# Interface mutations in a minibinder against bacterial hemerythrin

The starting design is a 67-residue minibinder that lays two helices and their connecting loop against a helical face of bacterial hemerythrin.

Target sequence: MTGIDLMISEHDLIERMLKVMRQASLKLVNSGEINYDDFYAMADFVKVYADEHHHAKEEKILFNRMVEELGETGRVIITHGMLVEHDLGRLHMAELKNALQMHREGTREAVIDVVASAVGYANLLSRHIDKENKMVYTYAQRGLCAQTLAQVDEACEAFEKVQAQKGVQQHYSELVAALEDKYSQ

Starting design: MINQEGLTKEEKEVLREYRPEIIEFLEDTFEVSGKKGKVSPEEFERLVEHMMEVGEEFALEEFRRQQ

Backbone model:
Amino acid sequence: MTGIDLMISEHDLIERMLKVMRQASLKLVNSGEINYDDFYAMADFVKVYADEHHHAKEEKILFNRMVEELGETGRVIITHGMLVEHDLGRLHMAELKNALQMHREGTREAVIDVVASAVGYANLLSRHIDKENKMVYTYAQRGLCAQTLAQVDEACEAFEKVQAQKGVQQHYSELVAALEDKYSQ
Amino acid sequence: MINQEGLTKEEKEVLREYRPEIIEFLEDTFEVSGKKGKVSPEEFERLVEHMMEVGEEFALEEFRRQQ
């Protein structure tokens, strides 16, 4: 499995969680009640799996090579595009965590910010993933030389082994499945 | 750039559709990042042409694989 094929497969798990986030937000809208444990678990998935696991491989391994080797086009796509979108995702999650805390402390209107932040993240990330799968990864596969792609594959494999020793992949796959069971009913 | 002689009608259509996909990608990405209007038309066209040059054989290969 190539590093890019691996990253595409990780997008599948992330998309499943994005759907859960929308479903949990809808249930919150209908009931007026926040399940704090579930929203904190969603935020934890985003921080550890989507960001520290998936985006870290992109940023530290694939995107660095695209910036170094694909000229102005690579630099613009990554530094003015994909990295900015990663940072916007981080902002949505910081806003979600803040809104959850404010609501627990008695600020009733913070429920609006819980929904806005969770759905805002889901919408941003769904479009972001689509762009990576269709254009950014394609551009990398065709633009980077075979030696660079092999180095990316090797670095991704090494990263995966370290993360597997920590149980990251299994833990977050199980979390997504559990929340899907809870919210898809 | 791919020589279009010898391409089927369907293959020519794939290339014709690929360029707007690149344009949509760049426009959406610059909108999100707040860079829309800050990239000159000449710079935008260079980005489009470079992405076309790199990616058009891949677009044809994917189409052919799905046949």
């Amino acid at each position: 499995m190539t590093g890019i094929d691996l990253m595409i497969s990780e997008h599948d798990l992330i998309e499943r969680m994005l759907k859960v986030m929308r479903q949990a937000s809808l249930k919150l809208v209908n009931s007026g009640e926040i399940n704090y444990d579930d929203f904190y678990a969603m935020a934890d998935f985003v921080k550890v799996y989507a960001d520290e696991h998936h985006h870290a491989k992109e940023e530290k391994i694939l995107f660095n090579r695209m910036v170094e080797e694909l000229g102005e086009t690579g630099r613009v796509i990554i530094t003015h595009g994909m990295l900015v979108e990663h940072d916007l995702g981080r902002l949505h999650m910081a806003e979600l965590k803040n809104a959850l805390q404010m609501h627990r402390e008695g600020t009733r209107e913070a429920v609006i910010d819980v929904v806005a932040s969770a759905v805002g993240y889901a919408n941003l990330l769904s479009r972001h993933i689509d762009k990576e799968n269709k254009m950014v990864y394609t551009y990398a596969q065709r633009g980077l030389c075979a030696q660079t792609l092999a180095q990316v594959d090797e670095a991704c494999e090494a990263f995966e082994k370290v993360q597997a020793q920590k149980g990251v992949q299994q833990h977050y796959s199980e979390l997504v499945a559990a929340l899907e069971d809870k919210y898809s009913q | 750039m791919i020589n279009q002689e010898g391409l089927t009608k369907e293959e020519k259509e794939v290339l014709r559709e690929y360029r707007p996909e690149i344009i949509e990608f760049l426009e959406d990405t610059f909108e999100v990042s707040g860079k829309k209007g800050k990239v000159s038309p000449e710079e935008f066209e260079r980005l489009v042409e470079h992405m076309m040059e790199v990616g058009e054989e891949f677009a044809l290969e994917e189409f052919r694989r799905q046949q």

All structures and binding effects here are model predictions, and experiments could show something different.

On binder helix 1, F25 sits among target I77, M82, K131, M135 and V136, while D28 forms salt bridges with target R127 and K131. Helix 2 runs from a salt bridge between binder R46 and target E72, past target Y139, to salt bridges from binder E57 and E61 to target R142. Each round mutates the current lead, initially this design, and is judged against it. All mutations are in the binder.

## The central contacts of both helices

Round 1 makes T29->F, replacing a threonine that rests on target G81 and hydrogen-bonds to target K131. The variant ranks far worse and has no reliable bound pose. A phenyl ring is probably too bulky for a position so close to the target's backbone.

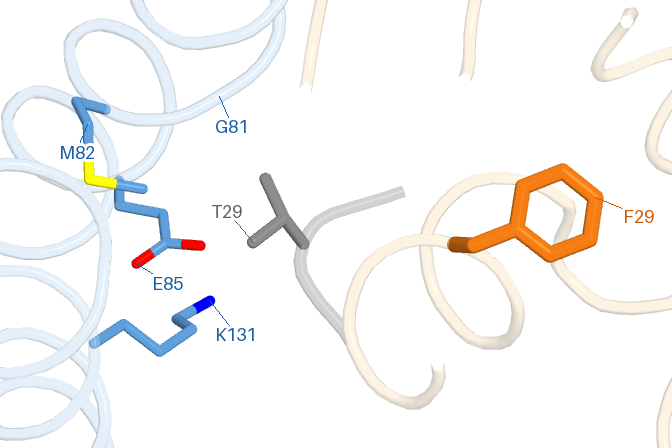
T29->F laid onto the earlier design's pose, with the old side chain gray, the new one orange, and target G81, M82, E85 and K131 blue. These views use one predicted model apiece and draw its polar contacts as dashes; only those that persist from model to model count as bonds in the text.

In round 2, F30->V shrinks a side chain that lies against target V76. This is predicted to destabilize the complex severely, and the binder's placement becomes uncertain. Valine may be too short to cover the same surface, and it also favors helices less.

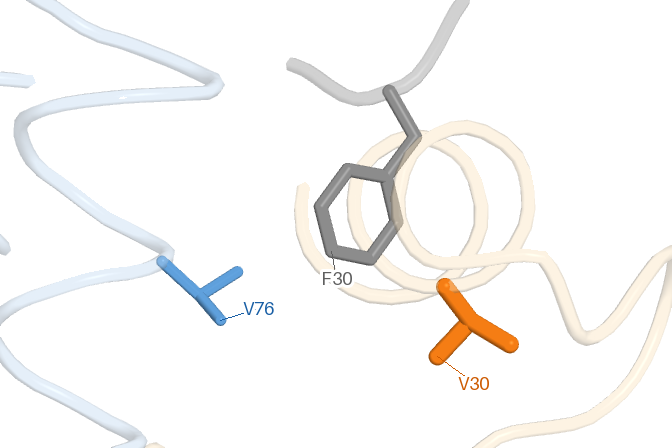
F30->V overlaid on the earlier design's pose, beside target V76.

Round 3 tests H50->I, where histidine touches target T73 and hydrogen-bonds to both T73 and Y139. The design ranks much worse, with no dependable pose. Isoleucine cannot form these side-chain hydrogen bonds, which suggests that the two target hydroxyls prefer a polar neighbor.

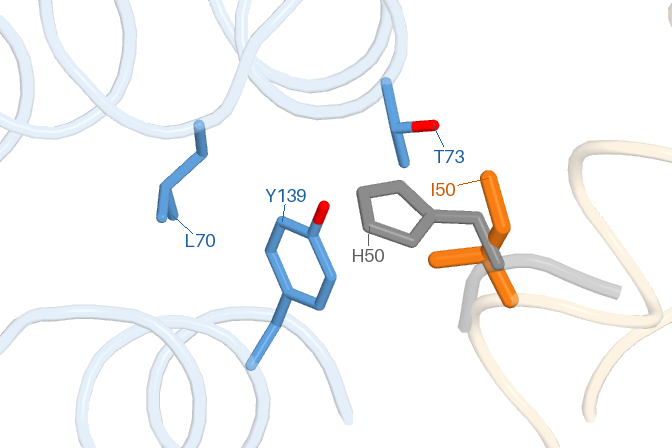
H50->I with target L70, T73 and Y139.

## The edges near target H80, M135 and R142

Round 4 introduces E21->D, shortening a glutamate that leans on target M135. Strong destabilization of the complex is predicted, and no clear binding arrangement emerges. Since the charge is unchanged, glutamate's length or its greater helix preference may be what matters.

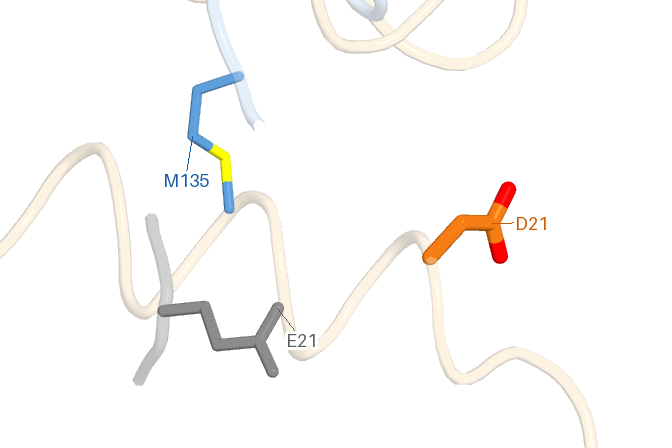
E21->D superimposed on the earlier design's pose, next to target M135.

Round 5 combines K35->I, F58->Y and E61->Q. Binder K35 touches target H80 from the loop, F58 covers target T138 and R142, and E61 pairs with that arginine. The combination ranks far worse and cannot be placed with confidence. Losing the salt bridge may contribute, but the three effects cannot be separated.

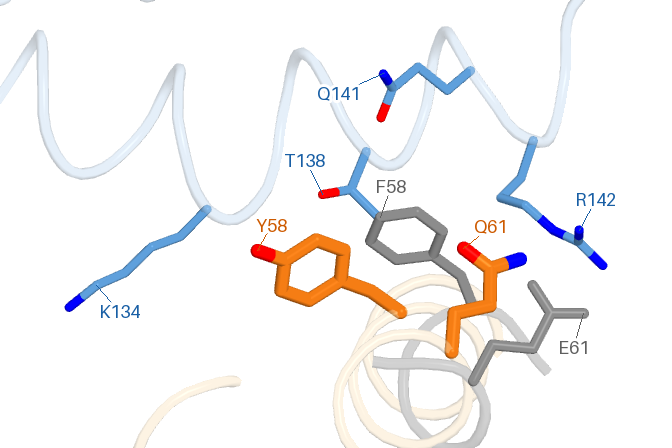
F58->Y and E61->Q laid onto the earlier design's pose, with target K134, T138, Q141 and R142.

Round 6 changes the glutamate beside target M135 again, with E21->W. The mutation is predicted to destabilize the complex greatly, leaving the pose unresolved. A large ring apparently suits this edge no better than aspartate, consistent with a preference for a long, flexible, polar side chain.

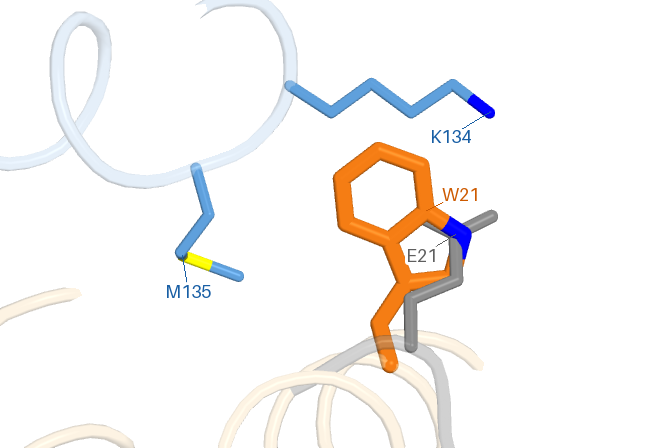
E21->W with target K134 and M135.

In round 7, G55->T adds a side chain at a helix 2 position with no consistent target contact. The variant ranks better and becomes the current lead. Binder T55 now lies against target T138 and Y139, and binder H50 gains packing on Y139, although binder Y18 largely loses target M135. Threonine probably fills space that glycine leaves empty.

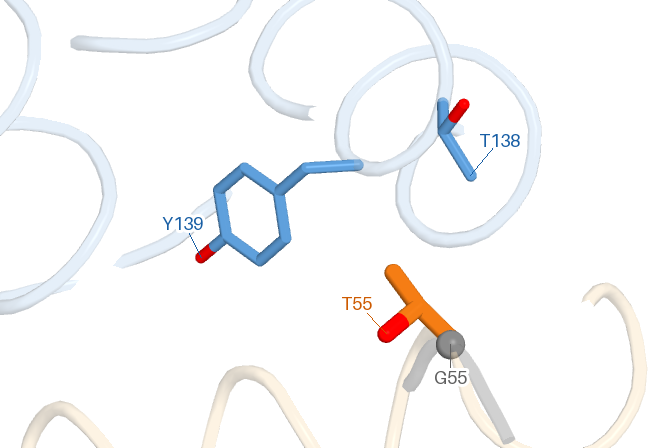
G55->T with target T138 and Y139.

## Helix 1 along target G81 and K131

Round 8 applies Y18->F, F25->W and K35->R. In the current lead, Y18 only grazes target M135 and T138, F25 nests among target I77, K131, M135 and V136, and K35 meets target H80. Together the mutations rank far worse and yield no trustworthy pose. Tryptophan may overfill the site of F25, though none of the changes is tested alone.

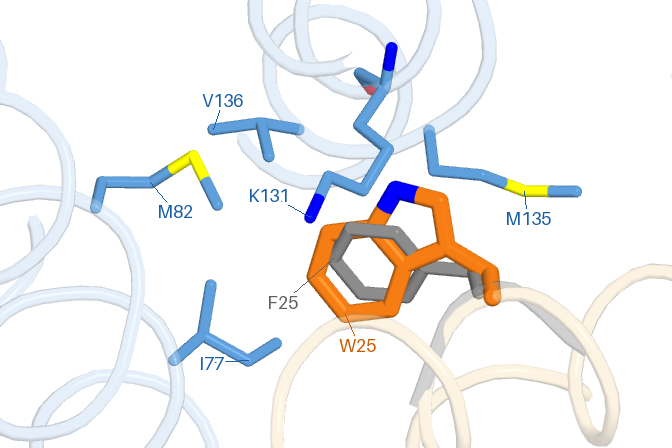
F25->W with target I77, M82, K131, M135 and V136.

Round 9 brings together Y18->W, T29->K and F58->D. These replace the tyrosine skimming target M135 and T138, the threonine at target G81 and K131, and the phenylalanine over target T138 and R142. The set is predicted to destabilize the complex sharply, and its contacts cannot be assigned. Repulsion between the new lysine and target K131 is one possible cause, and loss of the F58 ring is another.

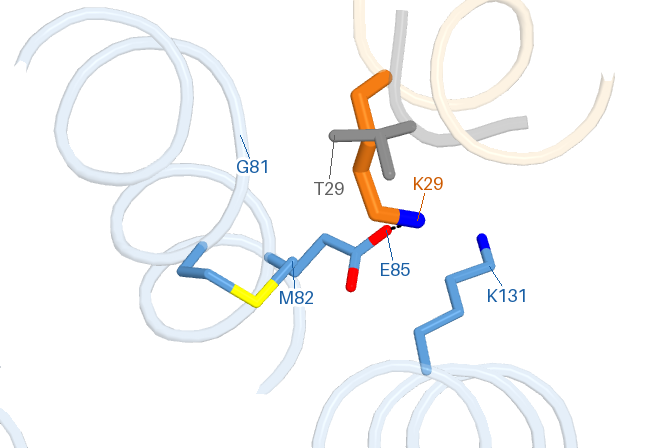
T29->K with target G81, M82, E85 and K131.

Round 10 makes T29->I alone, again replacing the contact with target G81 and the hydrogen bond to target K131. The design ranks about the same, so the current lead keeps threonine. Isoleucine touches target V76, H80 and G81. Nearby, binder S33 trades its hydrogen bond to target H80 for packing, binder V32 takes over from S33 on target V84, and binder D28 loses its salt bridge to target R127. New packing may offset the lost polar contacts, with a compact branched side chain fitting where phenylalanine apparently does not.

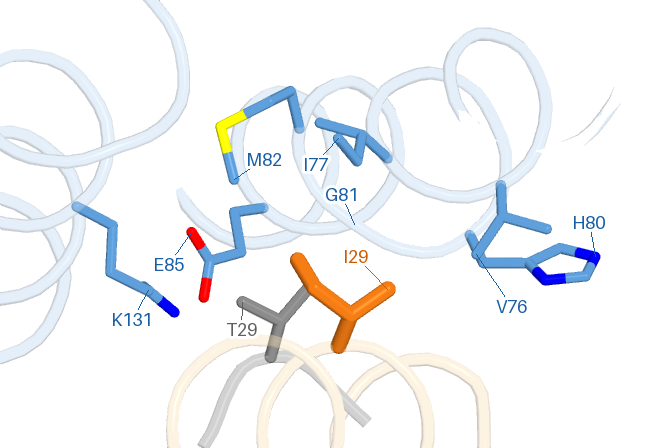
T29->I with target residues including V76, H80, G81 and K131.

## The two ends of helix 2

Round 11 tests E61->F at a glutamate that forms a salt bridge with target R142. The result ranks worse. Phenylalanine finds no lasting contact with the target, so the likely cost is a charge pair given up for nothing in return.

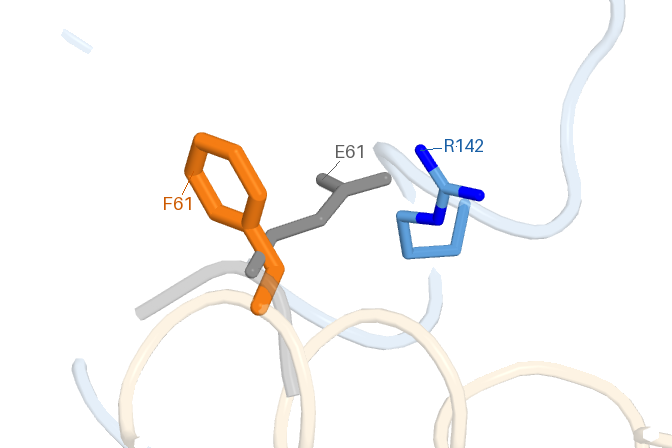
E61->F with target R142.

Round 12 combines K9->P, P20->A and L47->F. Binder K9 and P20 have no regular contact with the target, while L47 rests on target T73 and V76. The combination is predicted to stabilize the complex, and all three mutations join G55->T in the current lead. F47 reaches target E72 as well as T73 and V76. Binder L26 gains contact with target I77, while binder H50 loses its hydrogen bond to target T73. Positions 9 and 20 stay off the interface. The broader ring may improve packing, and removing a mid-helix proline may steady helix 1, but the credit cannot be divided.

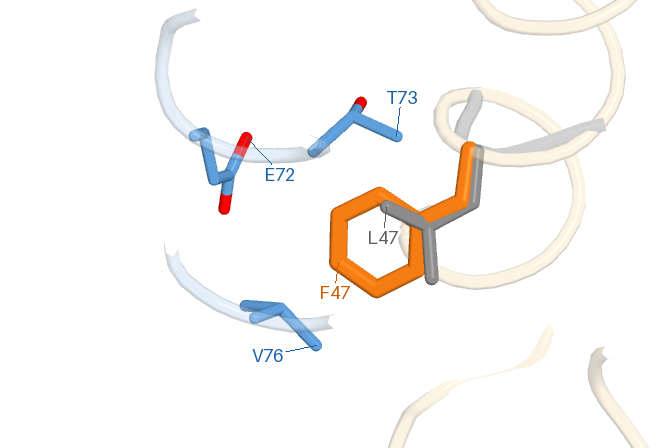
L47->F with target E72, T73 and V76.

## The nonpolar patch at target I77 and M135

Round 13 introduces F25->W, F47->A and M51->L. Beforehand, F25 contacts target I77, K131, M135 and V136, F47 covers target E72, T73 and V76, and M51 meets target I77 and Y139. The variant ranks far worse. W25 lies on target K131, K134 and M135, giving up I77 and V136, and A47 merely brushes target T73. L51 keeps methionine's partners and adds target M135, which binder L26 also gains and binder I22 loses. Poorer packing at positions 25 and 47 is a plausible cause, though neither is isolated.

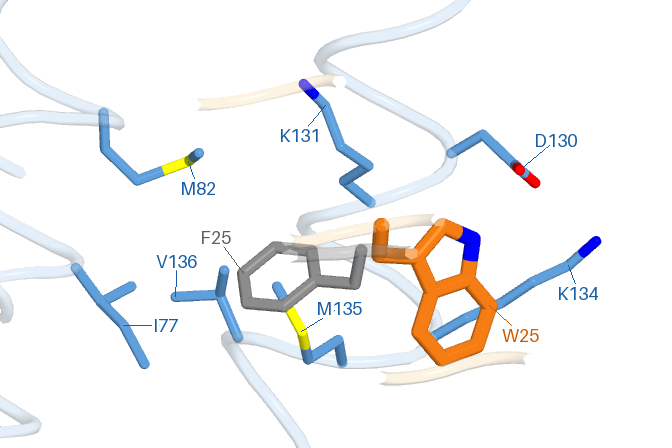
F25->W with target residues including I77, K131, K134, M135 and V136.

In round 14, L26->Q replaces a leucine in contact with target I77. A large destabilization of the complex is predicted. Glutamine makes only glancing contact with target T73 and I77. Binder T29 shifts from target G81 and K131 to V76, and binder S33 loses its hydrogen bond to the backbone of target H80. A polar amide probably suits this nonpolar patch poorly and disturbs the seating of helix 1.

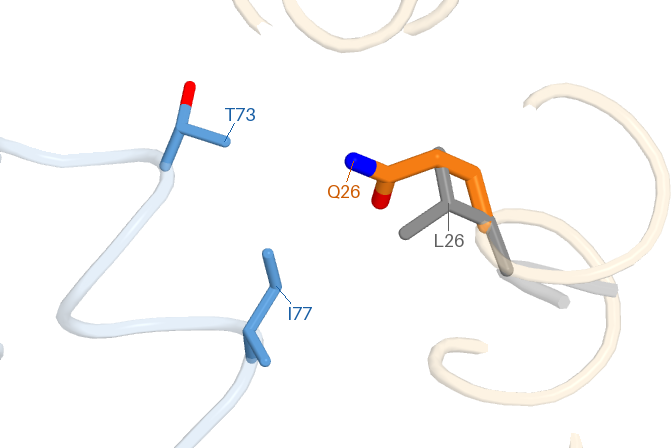
L26->Q with target T73 and I77.

Round 15 makes E21->T at the glutamate lying against target M135. The design ranks worse, and the current lead stands. Threonine still touches M135, so the local contact does not explain the result. Farther along, binder L26 loses target I77, and binder T29 moves from target G81 and K131 to V76 and H80. Glutamate may help maintain the helix's shape, which would also fit the aspartate and tryptophan results.

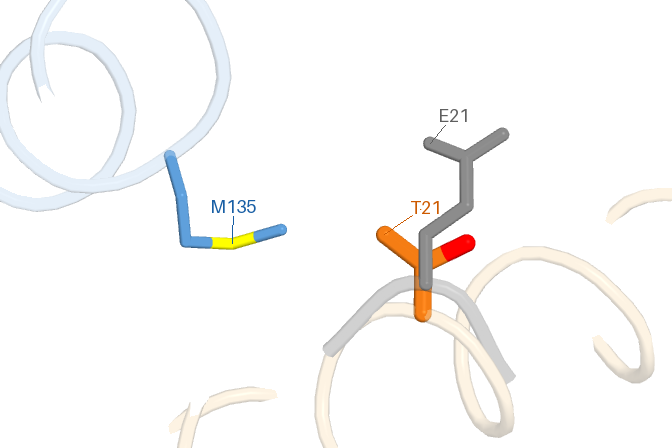
E21->T with target M135.

## The whole interface

The best design comes from round 12 and carries K9->P, P20->A, L47->F and G55->T. It ranks far better than the starting design, and its interface is predicted with confidence.

Final design: MINQEGLTPEEKEVLREYRAEIIEFLEDTFEVSGKKGKVSPEEFERFVEHMMEVTEEFALEEFRRQQ

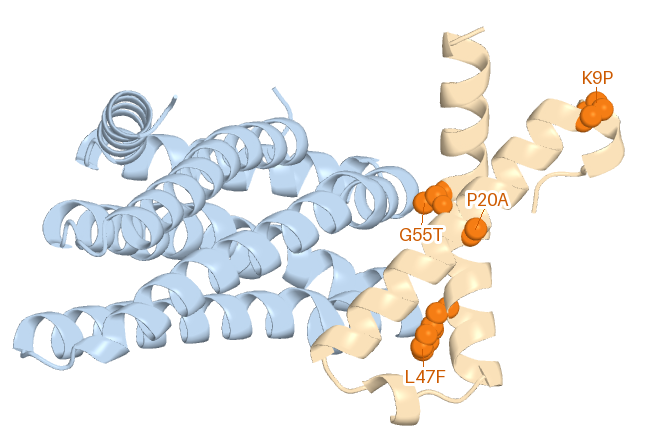
The final complex, with the target pale blue, the binder pale orange, and side chains that differ from the start as orange spheres.

The predictions favor a binder that covers target V76, I77, M135 and Y139 with closely fitted nonpolar side chains, here F25, L26, F30, F47 and M51. They also favor threonine over glycine at binder position 55, beside the F58 ring on target T138, and a compact branched residue at position 29, opposite target G81.

Around this core, the favored design keeps binder H50 hydrogen-bonded to target Y139 and glutamate at position 21. Its charges complement the target's, with binder D28 facing target R127 and K131, binder R46 facing target E72, and binder E61 facing target R142, although only the last pairing is tested directly. In the binder, the predictions argue against a large ring at 29, a smaller side chain at 30, a polar one at 26, nonpolar replacements at 50 or 61, and shorter or bulkier substitutes for E21.